Side-chain swaps in a minibinder against a TPR-like protein

The target was a TPR-like protein from Agaricomycetes.

Target sequence: MATDPTSDISRKISEAKQRKETGDQAFKAGNVKAALLSYHQAVFFLVGLDRAAVTSIGAPQLDPAEQKEKAEIDDTISKIYSNMSACHIKQGNWQRAIETADKALAKNAKNYKARFRKGKALGEQGFFEKAEKILEQLKSESADDTAAVDVELSRLRAIDSAREKASKQKMKGFLRK

Starting binder sequence: SLAEALEEHLEDLTADFADMGDGEGDSEARSALDELRRQMRQGRVDIAEIKRKIEPVLARPPA

Computed backbone of the complex, before any changes:
């Protein structure tokens, strides 16, 4: 009996999910670099499947099995990148947190964890208007995230206010005669 | 292409672990990073070699 290509794809998805689980456990244990490494390994298993799975230019010509398979691959990749974004937040790597969150959102626009992490990272970089916009939109789309969004918005507004106060003190000192 | 996608992920891996090259990182994490880099390079080479061998065969018309 010949090897079934669908079985090979399913095996690679399963391997990627195993690596993601290992990363999740490392993250919970506080080993953020080990978690990030495991997530990169998970993406490696899926990169070939994302590019070679189906010929599609947004065409609805995928049969139901192909559509299910693509959706599973996209969902898995989105979750991995979202978790990588959390790793980058923990490390203060705001730019990489945003980039990985964007990759997660490209695969699933309703990945609310990725949206929250992007908003948080933008706020940490000082892009408060962009952060507010993303976090308010998240709150309007996901009632479950309202409490977390409100806490984060309050925190970012306090940072922004402290930044403005420090800037005014520097300006006063600079303008002395 | 698949080779390009693998190169992109190798670049991302390098960027995410750039600070490990300062000699201040966890030696266990550095060893795991080196192993991942080795695995990704081998995958890149193997995939490109397979694609190079297969493309001329697939381009031939059937007899």

All structures and binding outcomes here were computed predictions, and none was measured.

The first candidate, Phe17Tyr, left the modelled interaction about as strong as that of the starting design. Phe17, in the binder's first helix, had rested against target Lys33, Leu36 and Leu37. Tyrosine, with its added hydroxyl, kept only Leu37, and binder Asp16 lost a backbone hydrogen bond to target Lys33. New contacts from binder His9 to target Phe44 and from binder Met20 to target Leu37 may have made up the difference. The swap was not kept.

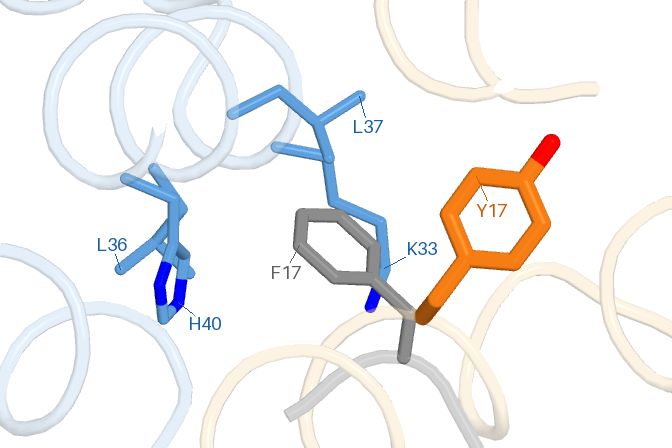
Phe17Tyr, with the old side chain in gray, the new one in orange, and target Lys33, Leu36, Leu37 and His40 in blue. Only one of the repeated predictions is pictured each time, with dashes for its possible hydrogen bonds; the discussion ignores those that don't recur across predictions.

Leu6Trp + Asp16Lys + Ala32Ile was disfavored by the calculation. In the first helix, Leu6 had lain against target Phe44 and Val47, while Asp16 had formed hydrogen bonds to target His40 and His88 and a salt bridge to Arg96. Ala32, in the second helix, had only grazed target Leu37. The candidate could not be placed reliably on the target, so its contacts were unknown. A positive lysine beside Arg96 was a plausible liability, but the two bulkier replacements could also have interfered.

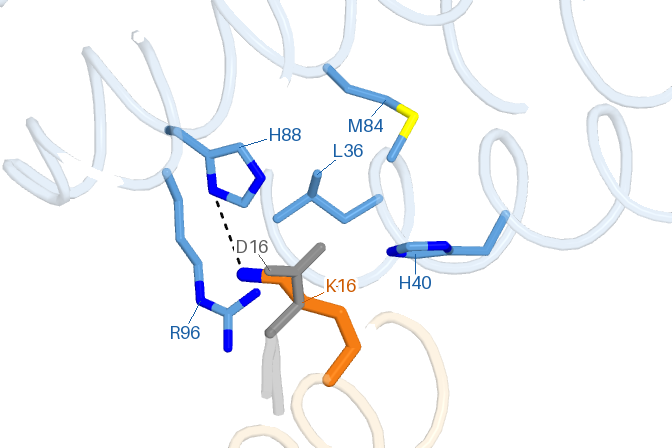
Asp16Lys, with target Leu36, His40, Met84, His88 and Arg96.

With Asp12Gln + Asp16His + Leu36Met, the design became less likely to bind, by the model, and its position on the target was uncertain. The two first-helix swaps removed the negative charges that had paired with target Lys103 and Arg96, respectively. The third altered a second-helix leucine that had touched target Leu37 and Gln41. Loss of the salt bridges was a reasonable explanation, though the effects could not be separated.

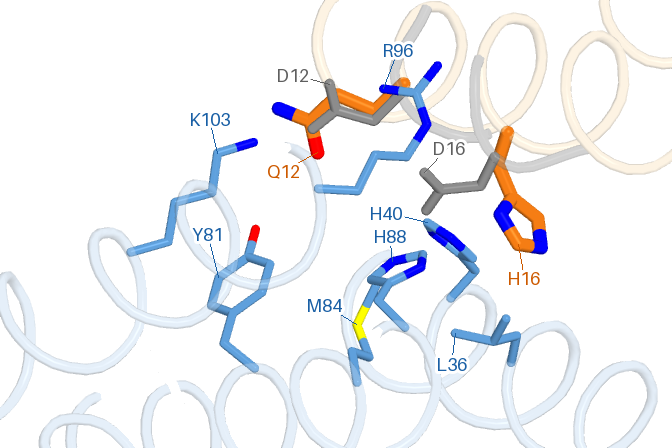
Asp16His and Asp12Gln, with target residues including His40, His88, Arg96 and Lys103.

The modelled interaction got weaker with His9Val + Asp16Gln + Ala32Asp. Valine shortened a first-helix side chain that had met target Val43 and Val47, and aspartate put a charge near the hydrophobic target Leu37. Glutamine at binder position 16 could still form hydrogen bonds in principle, but not a salt bridge. No dependable arrangement of the complex emerged to show which change mattered.

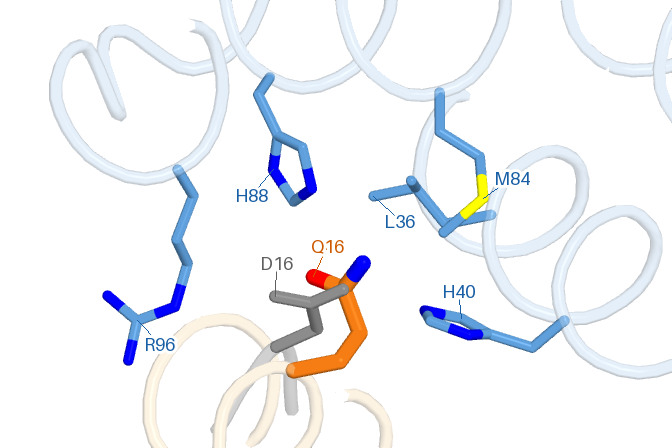
Asp16Gln, with target Leu36, His40, Met84, His88 and Arg96.

Asp16Val, tried alone, was disfavored by the calculation. This single swap was enough to leave the binder without a well-defined placement. A valine side chain can neither hydrogen-bond to target His40 and His88 nor pair with Arg96, which suggested that this polar network helped hold the first helix in place.

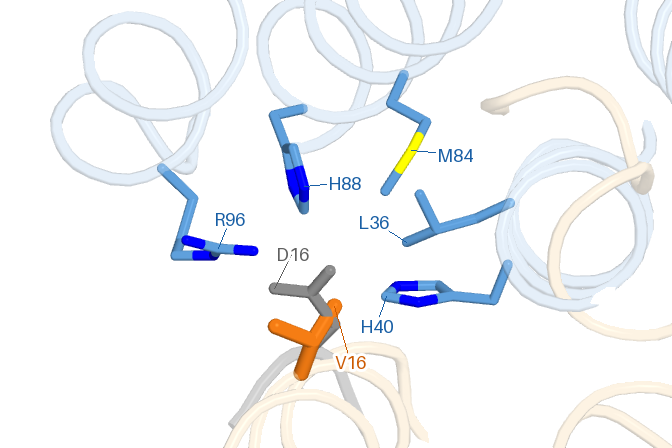
Asp16Val, overlaid on the earlier design's pose, with target Leu36, His40, Met84, His88 and Arg96.

His9Asn + Asp16Glu + Gly43Asn made binding less likely, by the model, and yielded no trustworthy structure of the complex. Glutamate kept the charge at binder position 16 but extended it by one carbon, so the site may have required aspartate's reach as well as its charge. However, the candidate also lost the His9 ring that had met the target's valines, and it replaced a loop glycine that had no regular target contact. The starting design remained the best design so far.

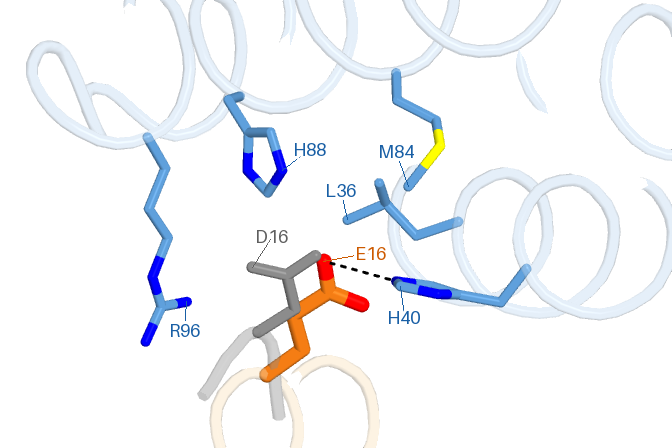
Asp16Glu, with target Leu36, His40, Met84, His88 and Arg96.

Leu2Asn was neither favored nor disfavored by the calculation. Near the start of the first helix, leucine had brushed target Val47 and Gly48, whereas asparagine lay against target Arg51. The binder shifted, bringing its His9, Ile47 and Ile54 against target Phe44, Gln41 and Leu37, respectively. These extra contacts brought no predicted benefit, and the swap was set aside.

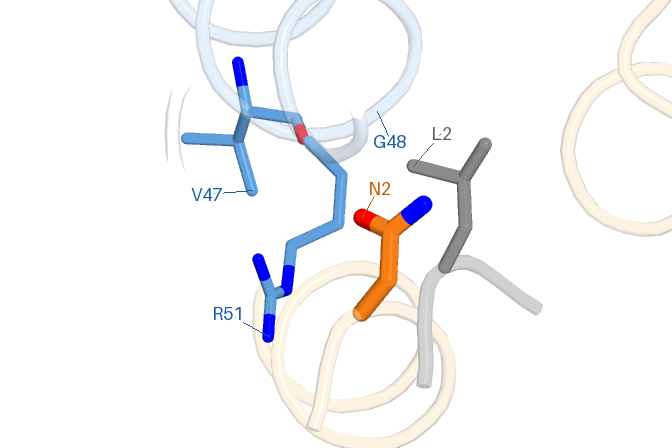
Leu2Asn, with target Val47, Gly48 and Arg51.

After Met40Ala, the design was about as likely to bind as before, by the model. Trimming this second-helix side chain removed its contact with target Phe44, and binder Asp16 and Phe17 lost their contacts with target Lys33. In exchange, binder Lys51 hydrogen-bonded to the backbone of target Phe44, and binder Leu58 reached target Leu37. The methionine appeared dispensable, but the swap was not adopted.

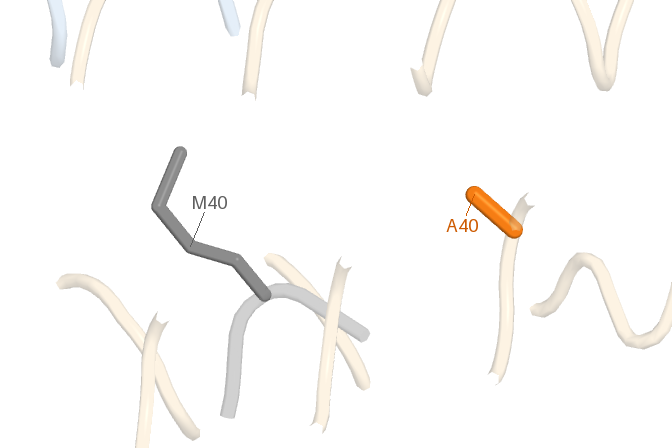
Met40Ala, with the old binder overlaid on the new pose and no target residue near enough to draw.

Asp12Glu + Ala32Val made little difference to the modelled interaction. Glutamate preserved the salt bridge to target Lys103 and also lay against that residue, suggesting that binder position 12 tolerated a longer acid. Val32 found no lasting partner, and binder Asp16 and Phe17 again lost their contacts with target Lys33. Neither swap was kept.

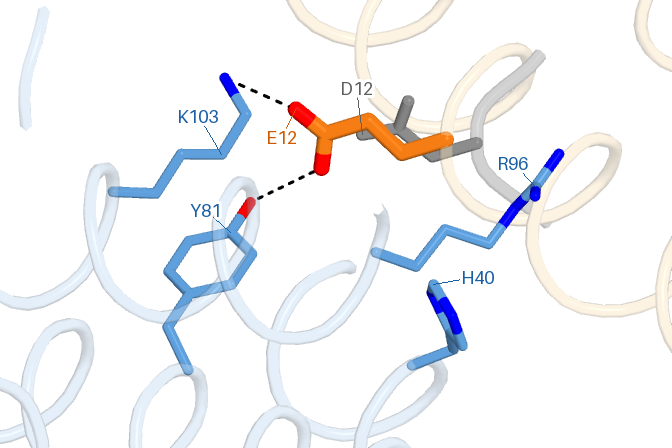
Asp12Glu, with target His40, Tyr81, Arg96 and Lys103.

With Phe17Leu + Asp19Asn, both in the first helix, the modelled interaction got stronger. Leucine only skimmed target Leu37, giving up most of phenylalanine's contacts, but binder Met20 now settled against target Leu36 and Leu37, and binder Leu10 met target Phe44. Binder Asp16 lost its backbone hydrogen bond to target Lys33. Asn19 lightly touched target Asn93 and Arg96, where aspartate had made no consistent contact. The smaller residue at 17 may have let the helix sit better, although neither swap was tested alone. This became the best design so far.

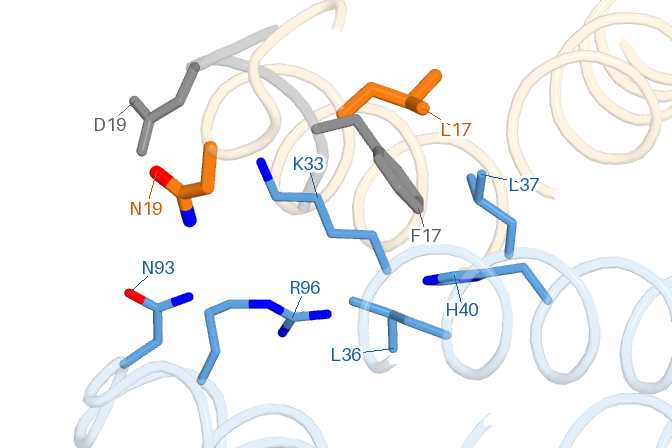
Phe17Leu and Asp19Asn, with target Lys33, Leu36, Leu37, His40, Asn93 and Arg96.

Adding Ala15Gln + Asp26Phe + Ala63Val made the design far more likely to bind, by the model. In the first helix, Gln15 rested against target Arg96, which alanine had scarcely reached. In the second, position 26 exchanged a hydrogen bond to target Asn31 for contact with target Lys33, whose long hydrocarbon stem can suit an aromatic ring. The terminal residue 63 had no stable target contact before or after. Elsewhere, binder Leu6 gained contact with target Phe44, and binder Asp16 lost contact with target Leu36. No single swap could be credited, and all three were carried forward.

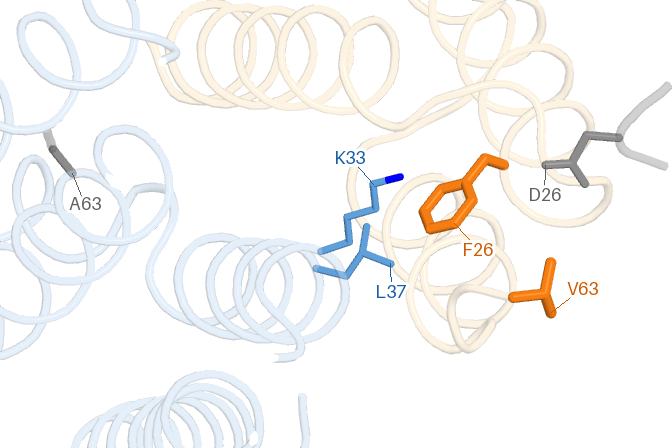
Asp26Phe and Ala63Val, with target Lys33 and Leu37 and the old binder overlaid on the new pose.

Asp12Glu + Leu58Ala was strongly disfavored by the calculation. Leu58, in the third helix, had nestled against target His40, Gln41 and Phe44 and made a backbone hydrogen bond to Gln41. Alanine touched only target Leu37 and Gln41, and binder Leu6 also lost Phe44. Glu12 kept the salt bridge to target Lys103 but not the one that Asp12 had by now formed with Arg96. Since Asp12Glu had been tolerated earlier, loss of the leucine's hydrophobic bulk was the likelier cause.

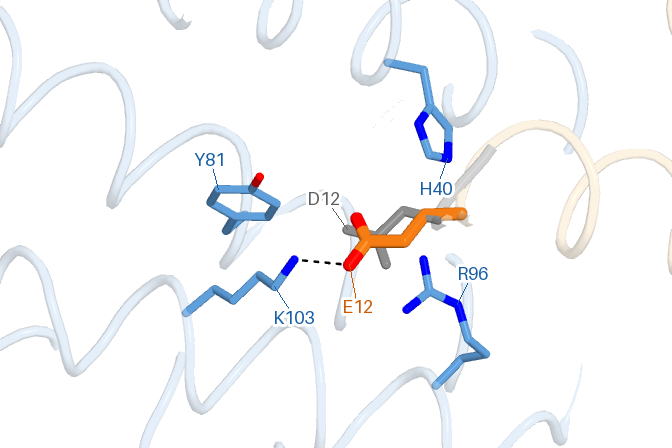
Asp12Glu, with target His40, Tyr81, Arg96 and Lys103.

Gln15His + Glu55Val weakened the modelled interaction. Histidine lay against target Arg96, as glutamine had. In the third helix, Glu55 had made glancing contact with target Arg19, Gln41 and Phe45, whereas valine sat against Phe45. These contacts did not explain the decline, and the pair was discarded.

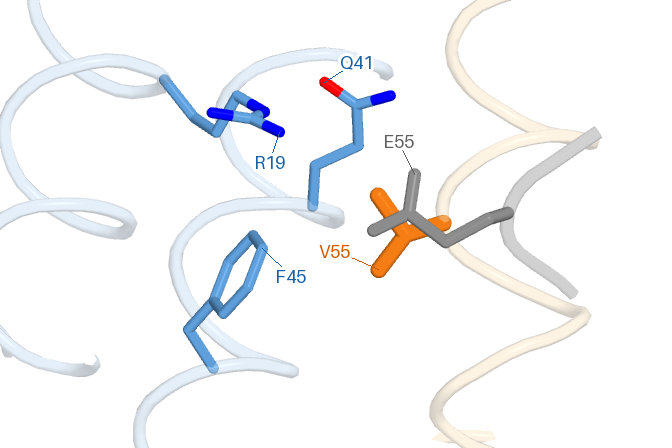
Glu55Val, with target Arg19, Gln41 and Phe45.

The candidate Leu10Phe was less likely to bind, by the model, than the best design so far. Both side chains reached from the first helix to target Phe44, so no partner was gained or lost. The larger, more rigid ring may simply have fitted the space less well.

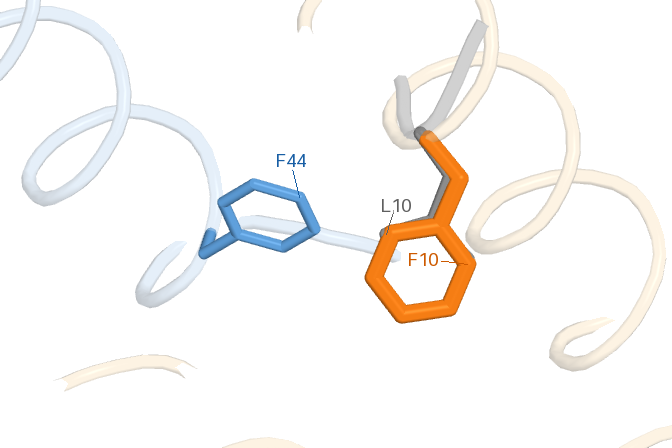
Leu10Phe, with target Phe44.

Glu28Leu was favored by the calculation. This second-helix position had no persistent target contact with either side chain. Binder Leu10 actually lost its contact with target Phe44, as did binder Phe26 with target Lys33, so the contacts did not account for the gain. An indirect effect on the binder's fold or overall charge was possible. The swap joined the best design so far.

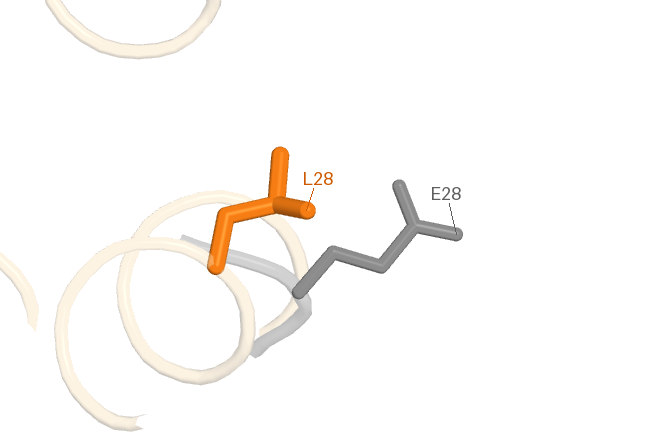
Glu28Leu, with the old binder overlaid on the new pose and no target residue near enough to draw.

Met20Gln + Glu55Ala left the modelled interaction essentially unchanged. In the first helix, Gln20 retained methionine's backbone hydrogen bond and packing with target Lys33, but not its contact with target Leu36. Neither residue at binder position 55 engaged the target consistently, and binder Gln15 slipped away from target Arg96. The lost contacts appeared not to be essential, but the pair was not carried forward.

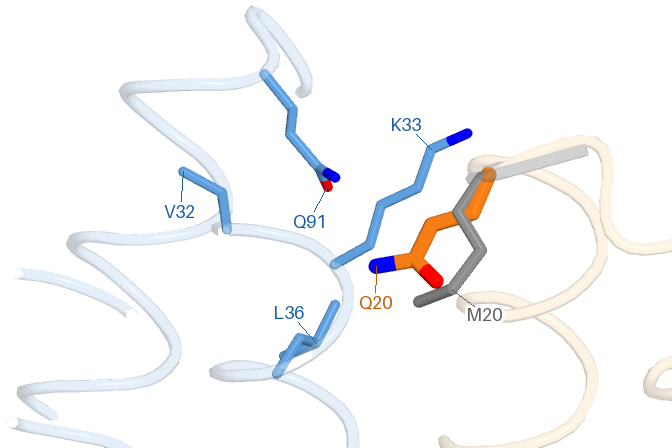
Met20Gln, with target Val32, Lys33, Leu36 and Gln91.

Leu2Met + His9Phe + Glu55Ala was a combination that the calculation disfavored. Met2 kept leucine's contact with target Val47 and added Gly48, while Ala55 just reached target Phe44. Phe9 spread over target His40, Val43, Phe44 and Val47, but could not make the hydrogen bond that His9 now formed with target Tyr81. Among other changes, binder Glu8 lost a salt bridge to target Lys103, and binder Lys51 approached the like charge of target Lys12. The added hydrophobic contact apparently did not repay these polar costs, though no one swap could be blamed.

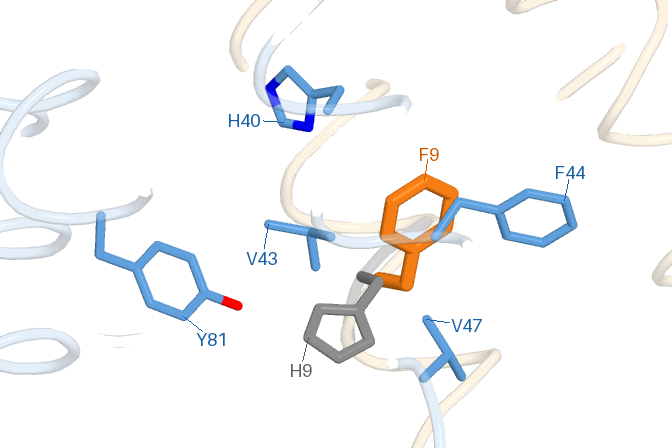
His9Phe, with target His40, Val43, Phe44, Val47 and Tyr81.

Asp12Glu + Met20Gln was about as likely to bind, by the model, as the best design so far. Glu12 touched target Arg96 and Lys103 but kept only the salt bridge to Lys103. Gln20 stayed with target Lys33 and traded target Leu36 for a hydrogen bond to Gln91, while binder Leu10 regained target Phe44. The pair was not kept, but this further tolerance of Glu12 supported the inference that Leu58Ala had caused the earlier large decline.

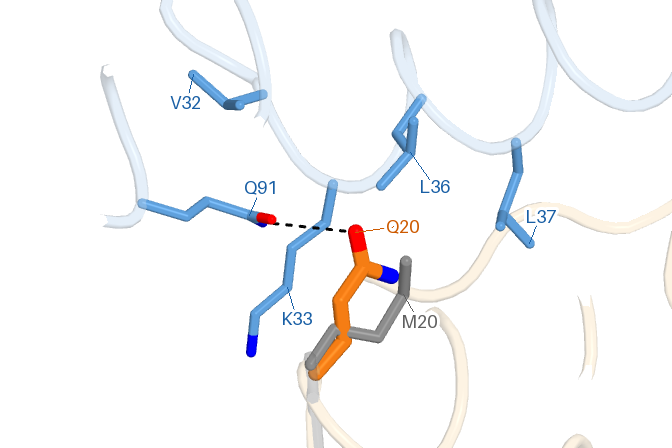
Met20Gln, with target Val32, Lys33, Leu36, Leu37 and Gln91.

With Leu6Lys + Lys51Leu + Ile54Val, the modelled interaction got much weaker. All three original side chains, one from the first helix and two from the third, had surrounded target Phe44. Lys6 still touched it, hydrogen-bonded to its backbone and reached target Val47, but Leu51 moved to target Gln41 and Val54 had no regular partner. The binder shifted, breaking the salt bridge from its Glu8 to target Lys103 and the contact from its Leu58 to target Gln41. Disruption of the cluster around Phe44 was the probable cause, although each swap's share was unknown.

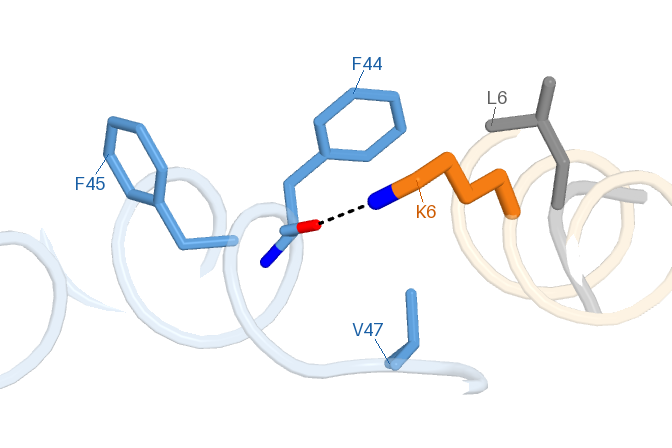
Leu6Lys, with target Phe44, Phe45 and Val47.

The best design overall carried Ala15Gln + Phe17Leu + Asp19Asn + Asp26Phe + Glu28Leu + Ala63Val. By the model, it was far more likely to bind than the starting design, and its interface was predicted with confidence.

Final binder sequence: SLAEALEEHLEDLTQDLANMGDGEGFSLARSALDELRRQMRQGRVDIAEIKRKIEPVLARPPV

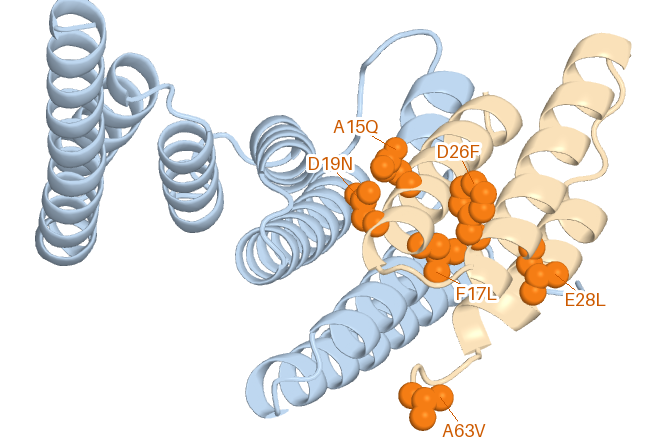
The final complex, with the target in pale blue, the binder in pale orange and the side chains that differ from the start as orange spheres.

Taken together, the predictions favored a binder that enclosed target Phe44 in hydrocarbon, supplied by Leu6, Ile54, Leu58 and presumably the stem of Lys51. Nearby, binder Leu2 covered target Val47, binder Leu13 covered target His40, and binder His9 combined packing on target Val43 and Val47 with a hydrogen bond to Tyr81. The target's polar patch called for acids: binder Glu8 facing Lys103, aspartate or glutamate at position 12 facing Lys103 and Arg96, and especially Asp16 among His40, His88 and Arg96.

Around this core, the predictions favored binder Leu17 with Asn19, the group of Gln15, Phe26 and Val63, and Leu28 away from the interface, while position 20 accepted methionine or glutamine beside target Lys33. They disfavored every candidate that replaced binder Asp16 or His9, although only Asp16 was changed alone. They also argued against enlarging binder Leu10 to phenylalanine, and most strongly against combinations that cut back the third helix's packing around target Phe44.